Biochemist: A methionine on one of the target's strands lies right beneath the binder's first helix, between an isoleucine and a phenylalanine. The target is an Lrp/AsnC family transcriptional regulator from Tissierellia, possibly just one domain of it, and the binder is a 65-residue miniprotein.

The target sequence: MKLDSTSLKIVSRLLMDGRLTHQALADEFNYSRPAIHQRINKLEGSGVIKGYKADVDFRKLGFNIETFVIVNIHTLDYNETISSILDLSEEGVYVEKVFRITGENCIMVKLLVASTEHLRKFHDKILKIEGLVETNTMMVMQEEDNVFEGRFAQEDADE

The starting binder: NNLTLSLRSRPKKDGGADFKPKIEGEYDPSDPLQLRAYNIFMEFNDPVAKKYGMTLDELLKLASQ

The predicted pose of the binder on its target:
């Protein structure tokens, strides 16, 4: 599916502010509101826009320690294992993302915890998962987000 | 000066956990990012050292290789 230039501009604006109304986008791009509405409906229906959610600073919610946990595990069912790891979230322990990666250290976890005590709780639980060989946890010293500036991988459909 | 602070954990036969810290590189306490990470790492490992019957300095010496 190729997107026209207007649709790509809408995506770029909504990446920066997901609360923009269809009227606000119509005004900014000097298009009709129905034209914006139709494009947003197509973006949502196709799954280009997966949804809208708050972008939250979890440190301000008390998650003061950010880590990556590299996991060496022997499993015959990675989907079940990943689901089990995601389910380790609890008060003060947020398993944000789980990645399956190549190698003997086959799973990487992005983990946010409120304290070193919560970090210990996470380790106590994950080490009980069937087939767990070891984990290696690295503390995140700095995280920086980038802003997507409309450098799309596809040509727009207008031309 | 690339500082590496990591923690290896392994399950014990009795259902507990073994933690082994690793420190590599040169620690620069004037860098606030390194200072914060180092302090969290030490806070985690102080009870680990007591569990193994050693001082924190002894545990960190082992971790530094």
């Amino acid at each position: 599916m190729k997107l026209d230039s207007t649709s790509l501009k809408i995506v770029s604006r909504l990446l920066m502010d997901g609360r923009l109304t269809h009227q606000a986008l119509a005004d900014e791009f000097n298009y009709s509101r129905p034209a914006i509405h139709q494009r947003i409906n197509k973006l949502e229906g196709s799954g280009v826009i997966k949804g809208y959610k708050a972008d939250v600073d979890f440190r301000k919610l008390g998650f003061n320690i950010e880590t990556f946990v590299i996991v060496n595990i022997h499993t015959l069912d990675y989907n079940e294992t990943i689901s089990s790891i995601l389910d380790l979230s609890e008060e003060g322990v947020y398993v944000e993302k789980v990645f399956r990666i190549t190698g003997e250290n086959c799973i990487m976890v992005k983990l946010l915890v409120a304290s070193t005590e919560h970090l210990r709780k996470f380790h106590d639980k994950i080490l009980k998962i069937e087939g767990l060989v070891e984990t290696n946890t690295m503390m995140v010293m700095q995280e920086e987000d980038n802003v997507f500036e409309g450098r799309f991988a596809q040509e727009d459909a207008d031309e | 000066n690339n500082l590496t602070l990591s923690l290896r954990s392994r399950p014990k036969k009795d259902g507990g956990a073994d933690f082994k810290p690793k420190i590599e590189g040169e620690y620069d306490p004037s860098d606030p990012l390194q200072l914060r990470a180092y302090n969290i790492f030490m806070e985690f490992n102080d009870p680990v050292a007591k569990k193994y019957g050693m001082t924190l300095d002894e545990l960190l010496k082992l971790a530094s290789q």

How do they fit together?

Structural biologist: Every structure and binding effect here is computed by a predictive model, not measured. Your methionine is target M139, under binder I40 and F41. Farther along that helix, binder F44 lies against target T116, L119 and R120. The binder's first strand pairs with a target strand through backbone hydrogen bonds, L7 to T137 and S9 to T135.

Biochemist: Each step edits the best design so far, the incumbent. What does K51H do, in the binder's first helix?

Structural biologist: The ranking hardly moves. Neither lysine nor histidine keeps a steady hold on the target here. Binder S6 loses touch with target M138, and F44's backbone loses a hydrogen bond to target R120, at no evident cost. The starting design remains the incumbent.

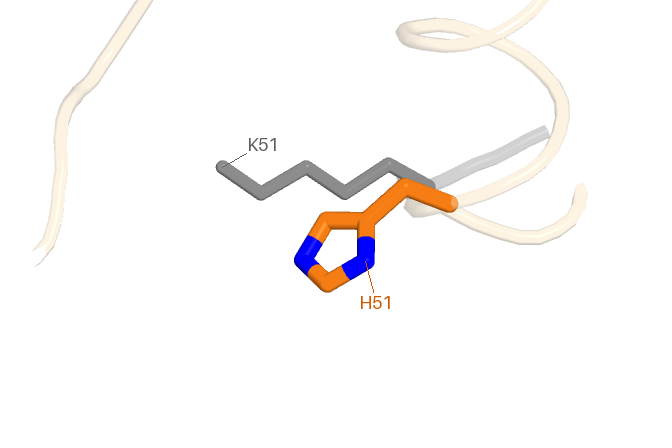
K51H, with no target residue near enough to draw; close-ups show the old side chain in gray, the new in orange and target residues in blue. Here and below, any dashes link polar atoms that lie close in one sampled model; some don't hold up in repeat predictions, and the text doesn't count them.

Biochemist: How about A17V, in the second strand, together with F41A?

Structural biologist: That is a large predicted loss. A17 only grazes target D124 and L127, while F41 covers M139. The variant cannot be placed reliably, so I have no new contacts to describe. Removing a ring from the methionine is a plausible cause, but the two edits cannot be separated.

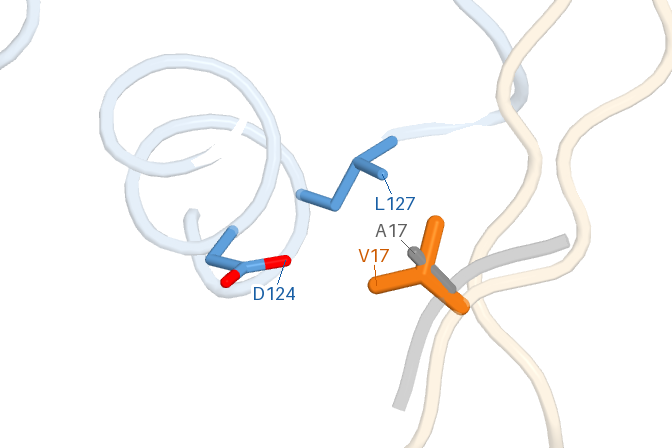
A17V beside target D124 and L127.

Biochemist: And L7V, in the first strand?

Structural biologist: Predicted binding is essentially unchanged, and the incumbent stays. Valine keeps leucine's backbone hydrogen bond to target T137. That bond needs no particular side chain, and valine is comfortable in strands.

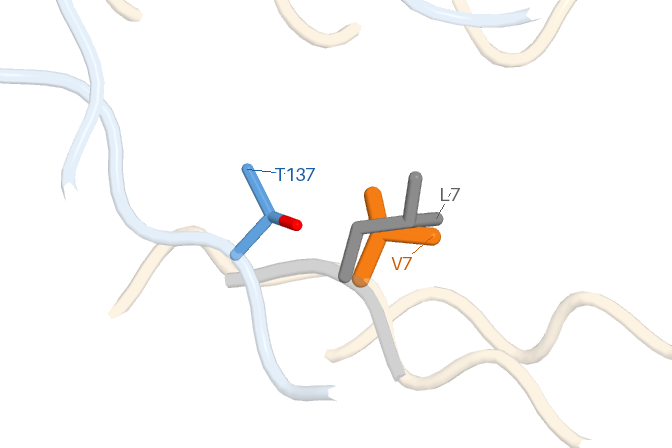
L7V with target T137.

Biochemist: What happens with F41R?

Structural biologist: It ranks far lower. The phenylalanine's contact with target M139 gives way to an uncertain binding arrangement. This edit comes alone, so position 41 clearly matters. A charged, flexible arginine is probably a poor substitute for a ring against methionine's nonpolar side chain.

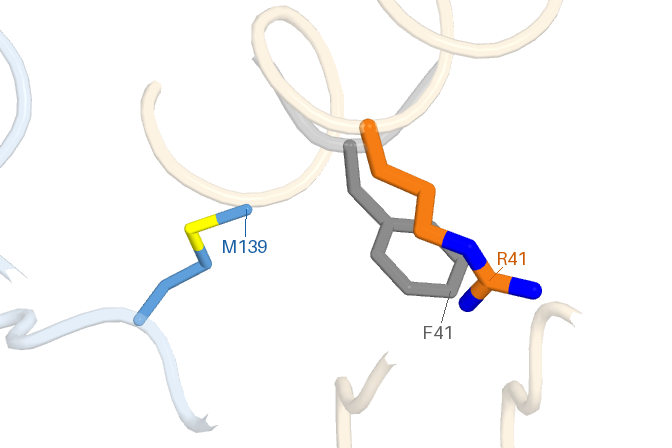
F41R with target M139.

Biochemist: Take A37T with F44H, both in the first helix.

Structural biologist: The pair is a poorer predicted binder. A37 sits at the fringe of target M139 and M141, and F44 rests on T116, L119 and R120; where their replacements sit is unresolved. Histidine is more polar than phenylalanine, and threonine is less suited to helices than alanine, so either might contribute.

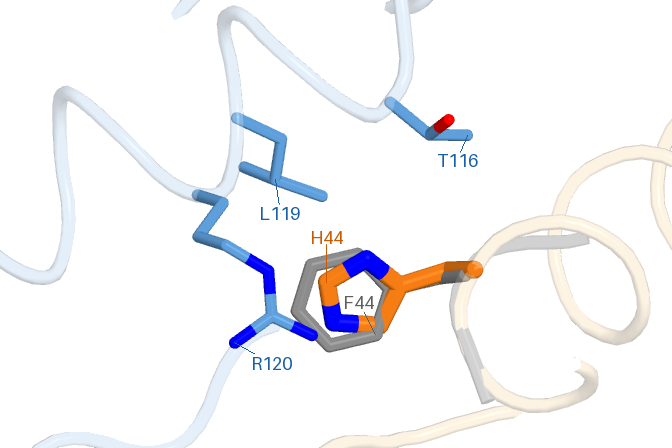
F44H with target T116, L119 and R120.

Biochemist: What of L5I in the first strand, plus E43Q in the first helix?

Structural biologist: Together they are expected to hurt. L5 just brushes target T137, M138 and M139, while E43 leans on T116 and hydrogen-bonds to it. Both edits look conservative, yet the variant has no dependable placement, and the contacts don't explain why.

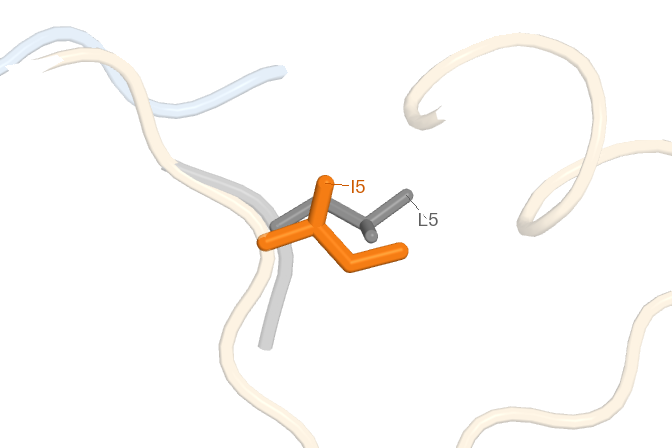
L5I, with no target residue near enough to draw.

Biochemist: How does L7R fare alongside F44I?

Structural biologist: The variant is predicted to bind much worse. It puts a charge at the position paired with target T137 and removes the ring from T116, L119 and R120. Either could be disruptive, and the model settles on no trustworthy complex.

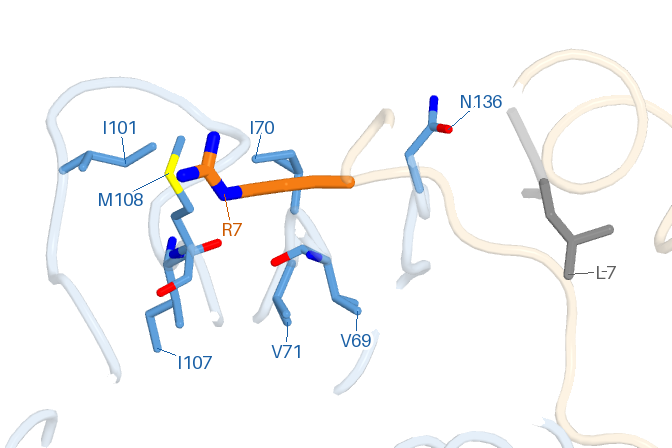
L7R, with the variant laid onto the earlier design's pose, near target residues including V69, I70, V71 and N136.

Biochemist: S9G removes a side chain from the first strand. What follows?

Structural biologist: No real change in rank. Serine's side-chain hydrogen bond to target T135 goes, as does its contact with L127, but glycine keeps the backbone bond to T135. Binder F19 now meets L127, which may compensate. The backbone pairing seems to matter more than the hydroxyl.

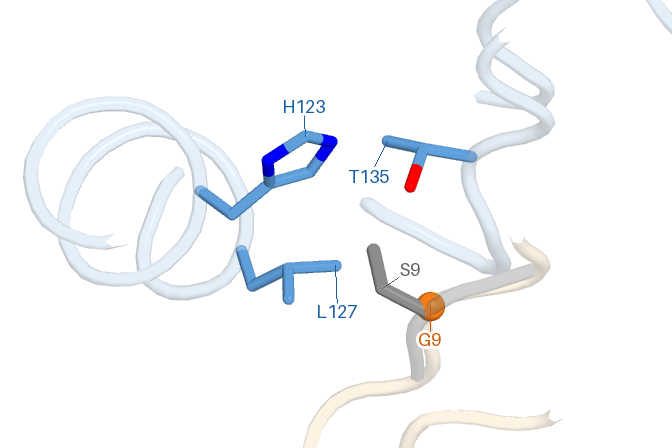
S9G with target H123, L127 and T135.

Biochemist: And next door, R8K?

Structural biologist: It comes out about level. Arginine lies against target E134; lysine spans E134 and N136 and forms a salt bridge with E134. That brings no predicted advantage, perhaps because an exposed charge pair must compete with water.

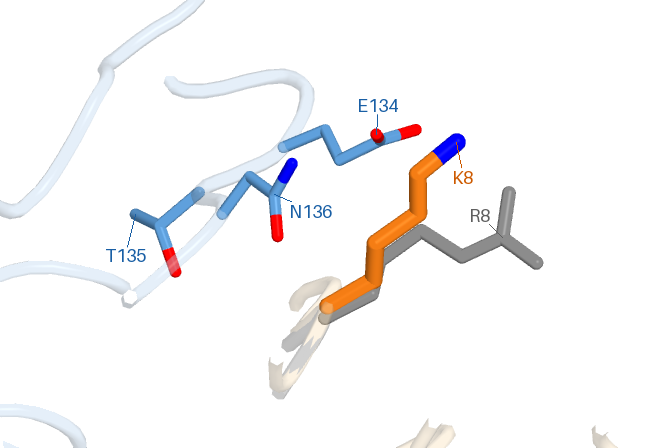
R8K with target E134, T135 and N136.

Biochemist: What does F41W do?

Structural biologist: It is expected neither to help nor to hurt. Tryptophan covers target M139 as phenylalanine does. Binder I40 slips off M139, while L5 gains a backbone hydrogen bond to it and A37 settles against M141. Set beside arginine, this suggests that position 41 needs a large hydrophobic face, with some freedom in its shape. The starting design is still the incumbent.

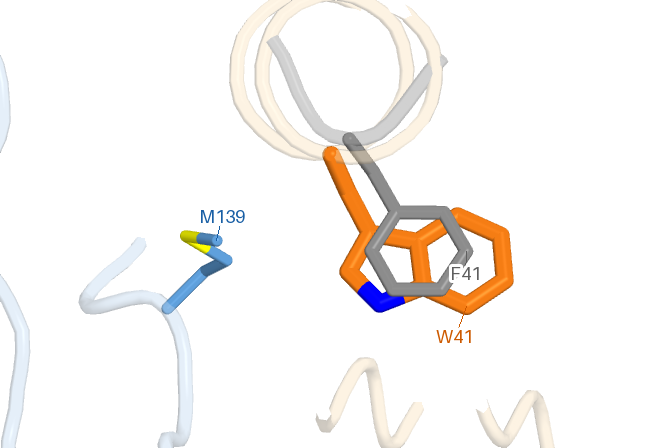
F41W with target M139.

Biochemist: Where does R8Y land?

Structural biologist: It brings a large predicted gain and becomes the incumbent. Where arginine rests only on target E134, tyrosine lies across E134 and N136 and hydrogen-bonds to N136. Binder S6 lets go of M138. Lysine reaches the same residues without a gain, so I infer that the flat, rigid ring, its hydrogen bond or both make the difference.

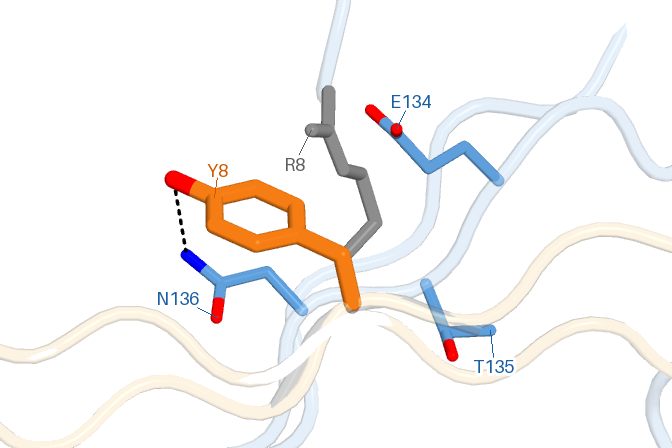
R8Y with target E134, T135 and N136.

Biochemist: From that design, what about Y8S?

Structural biologist: Serine ranks far lower, so Y8 stays. It makes only glancing contact with target E134, T135 and N136, and the hydrogen bond to N136 is gone. A hydroxyl is apparently of little use without a side chain long enough to deliver it and cover the strand.

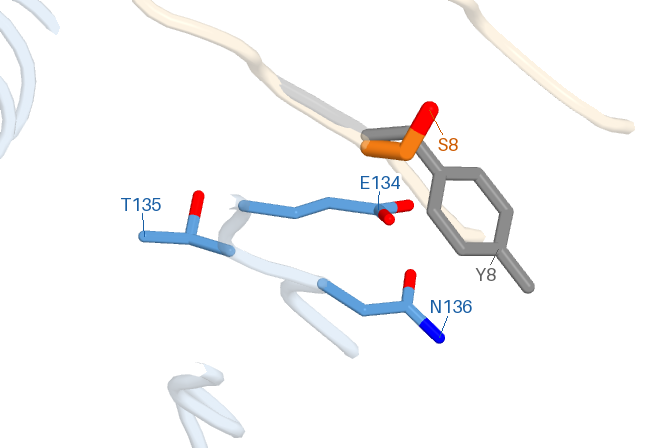
Y8S with target E134, T135 and N136.

Biochemist: And F44W, in the first helix?

Structural biologist: That one is a much poorer predicted binder. Tryptophan keeps target T116 and L119 but leaves R120, reaching H123, T137 and M139 instead. Elsewhere, binder L5 comes off M139, S9 loses a hydrogen bond to T135, and P11 shifts from L127 to L132, though S6 gains a bond to N136. The bigger ring may fit only by disturbing the interface around it.

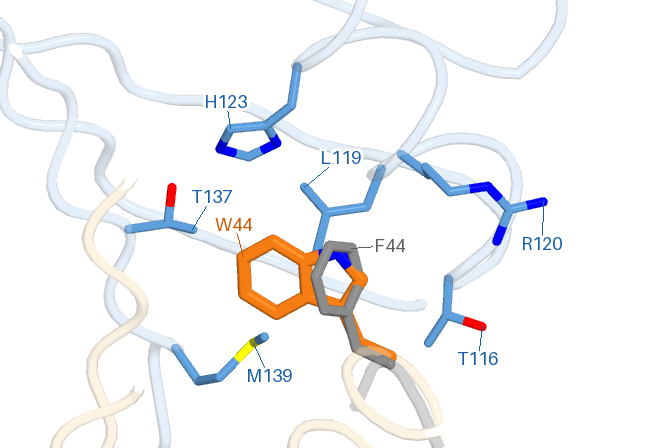
F44W with target T116, L119, R120, H123, T137 and M139.

Biochemist: What comes of L33F with P47R, both in that helix?

Structural biologist: The pair is predicted to bind better, and both edits join Y8 in the new incumbent. F33 lies on target M141 and Q142, just as leucine does. P47 hardly reaches R120, whereas R47 stretches along T116, E117 and R120, hydrogen-bonding to T116 and forming a salt bridge with E117. Replacing proline may also steady the helix. Elsewhere, binder L3 meets M141, S6 bonds to N136, and S9's side-chain bond moves from T135 to H123. Binder R36 is no longer near the like charge of target R59, and L5 leaves M139. R47 shows the more obvious change, but neither edit appears alone, so the credit belongs to the pair.

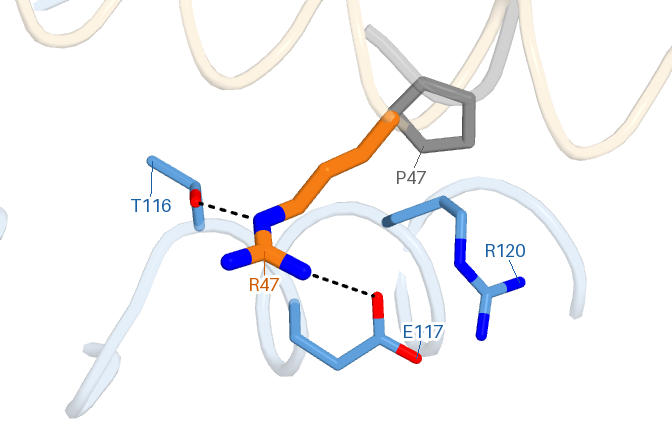
P47R, with the earlier binder laid onto the variant's pose, beside target T116, E117 and R120.

Biochemist: How does F44R compare with that incumbent?

Structural biologist: It is expected to hurt badly. F44 now nestles among target T116, L119, R120, H123 and T137. Arginine keeps T116, L119 and R120 and hydrogen-bonds to H123, but gives up T137, while binder S9 loses its hold on H123. A positive charge beside L119 and R120 probably cannot replace the ring's nonpolar surface.

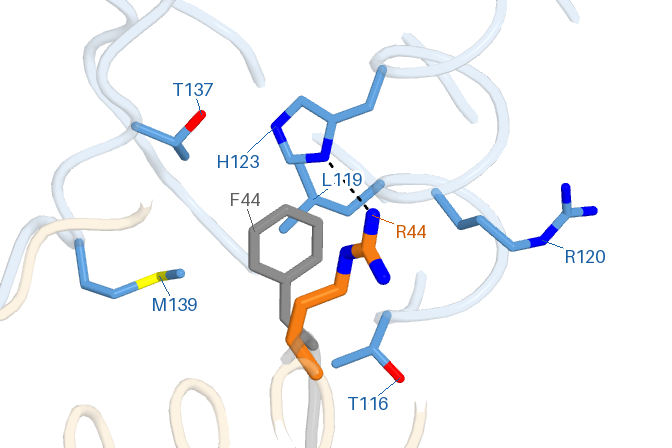
F44R with target T116, L119, R120, H123, T137 and M139.

Biochemist: And the opposite charge, F44D?

Structural biologist: Another large predicted loss. Aspartate forms a salt bridge with target R120 and touches T116, but leaves L119, H123 and T137. Binder S9 and F19 also come away from H123. With both charges and the larger tryptophan ranking far lower, this pocket appears to want a nonpolar group of about phenylalanine's size.

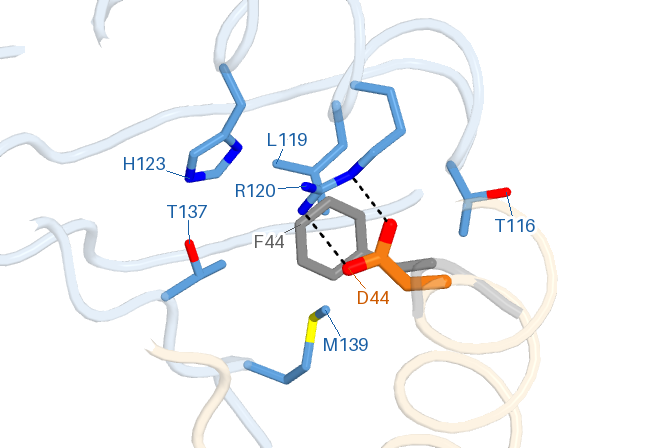
F44D with target T116, L119, R120, H123, T137 and M139.

Biochemist: Suppose Y8R and K51H come together?

Structural biologist: The result is roughly a tie, so the incumbent keeps Y8 and K51. R8 lies across target E134 and N136 without tyrosine's hydrogen bond. In this incumbent, K51 forms a salt bridge with target D124 but sits against the positive R120; H51 hydrogen-bonds to both. Histidine might offset the loss of tyrosine, or tyrosine might matter less in this background. The earlier K51H step cannot decide that, because position 51 has no steady contact there.

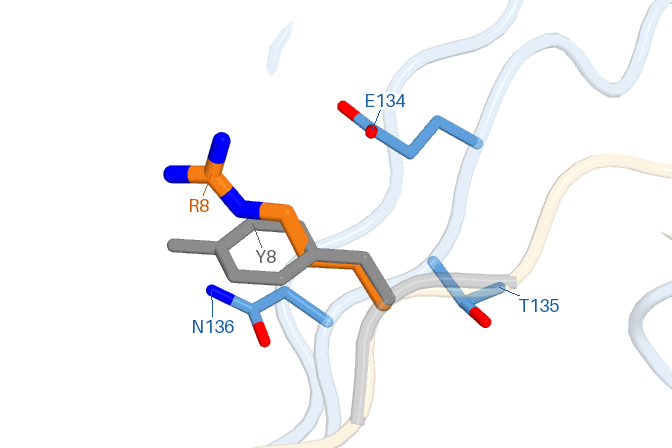
Y8R with target E134, T135 and N136.

Biochemist: What about K61A, in the second helix?

Structural biologist: Predicted binding holds steady, and the incumbent is retained. Neither side chain has a lasting contact with the target. Binder K51's salt bridge to target D124 disappears without a penalty, which suggests it contributes little.

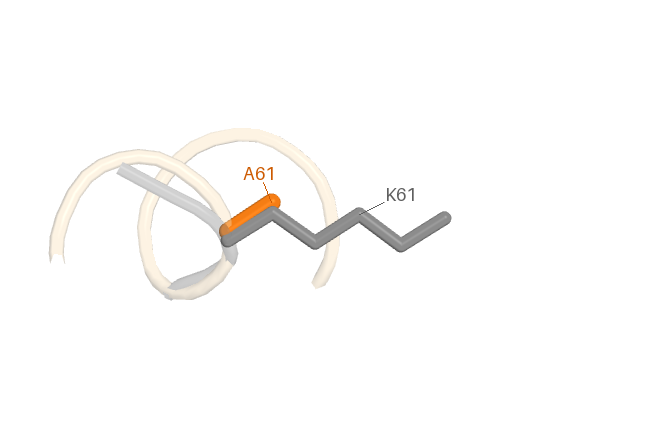
K61A, with no target residue near enough to draw.

Biochemist: Which design comes out best overall?

Structural biologist: The one carrying R8Y, L33F and P47R. It ranks far higher than the start and its interface is confidently modelled, though whether it really binds is unknown.

Its sequence: NNLTLSLYSRPKKDGGADFKPKIEGEYDPSDPFQLRAYNIFMEFNDRVAKKYGMTLDELLKLASQ

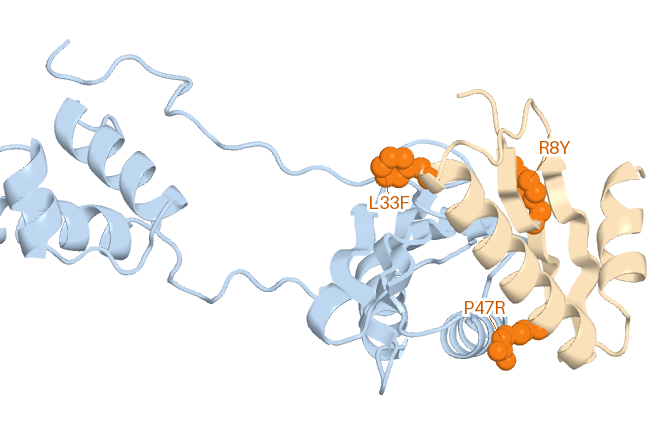
The whole final complex, with the target pale blue, the binder pale orange and the side chains that differ from the start as orange spheres.

Biochemist: So what does this target want from a binder?

Structural biologist: The predictions favor a strand paired with the target's strand, and a helix laying hydrophobic side chains beside it. Binder positions 7 and 9 supply backbone hydrogen bonds to target T137 and T135, and tolerate valine and glycine respectively. Position 8 does best with a long side chain across target E134 and N136. Tyrosine gives the clearest predicted gain, although arginine keeps pace in a later design that also has H51.

On the helix, the predictions favor a large aromatic, phenylalanine or tryptophan, at position 41 over target M139. Position 44 is stricter, preferring phenylalanine among target T116, L119, R120, H123 and T137. Phenylalanine at 33, on target M141 and Q142, and arginine at 47, reaching target E117, are favored as a pair.

The things to avoid are a side chain as short as serine at 8, arginine at 41, and either a charge or tryptophan's bulk at 44. A new salt bridge is no guarantee of better predicted binding, particularly when it costs the ring that fills a pocket.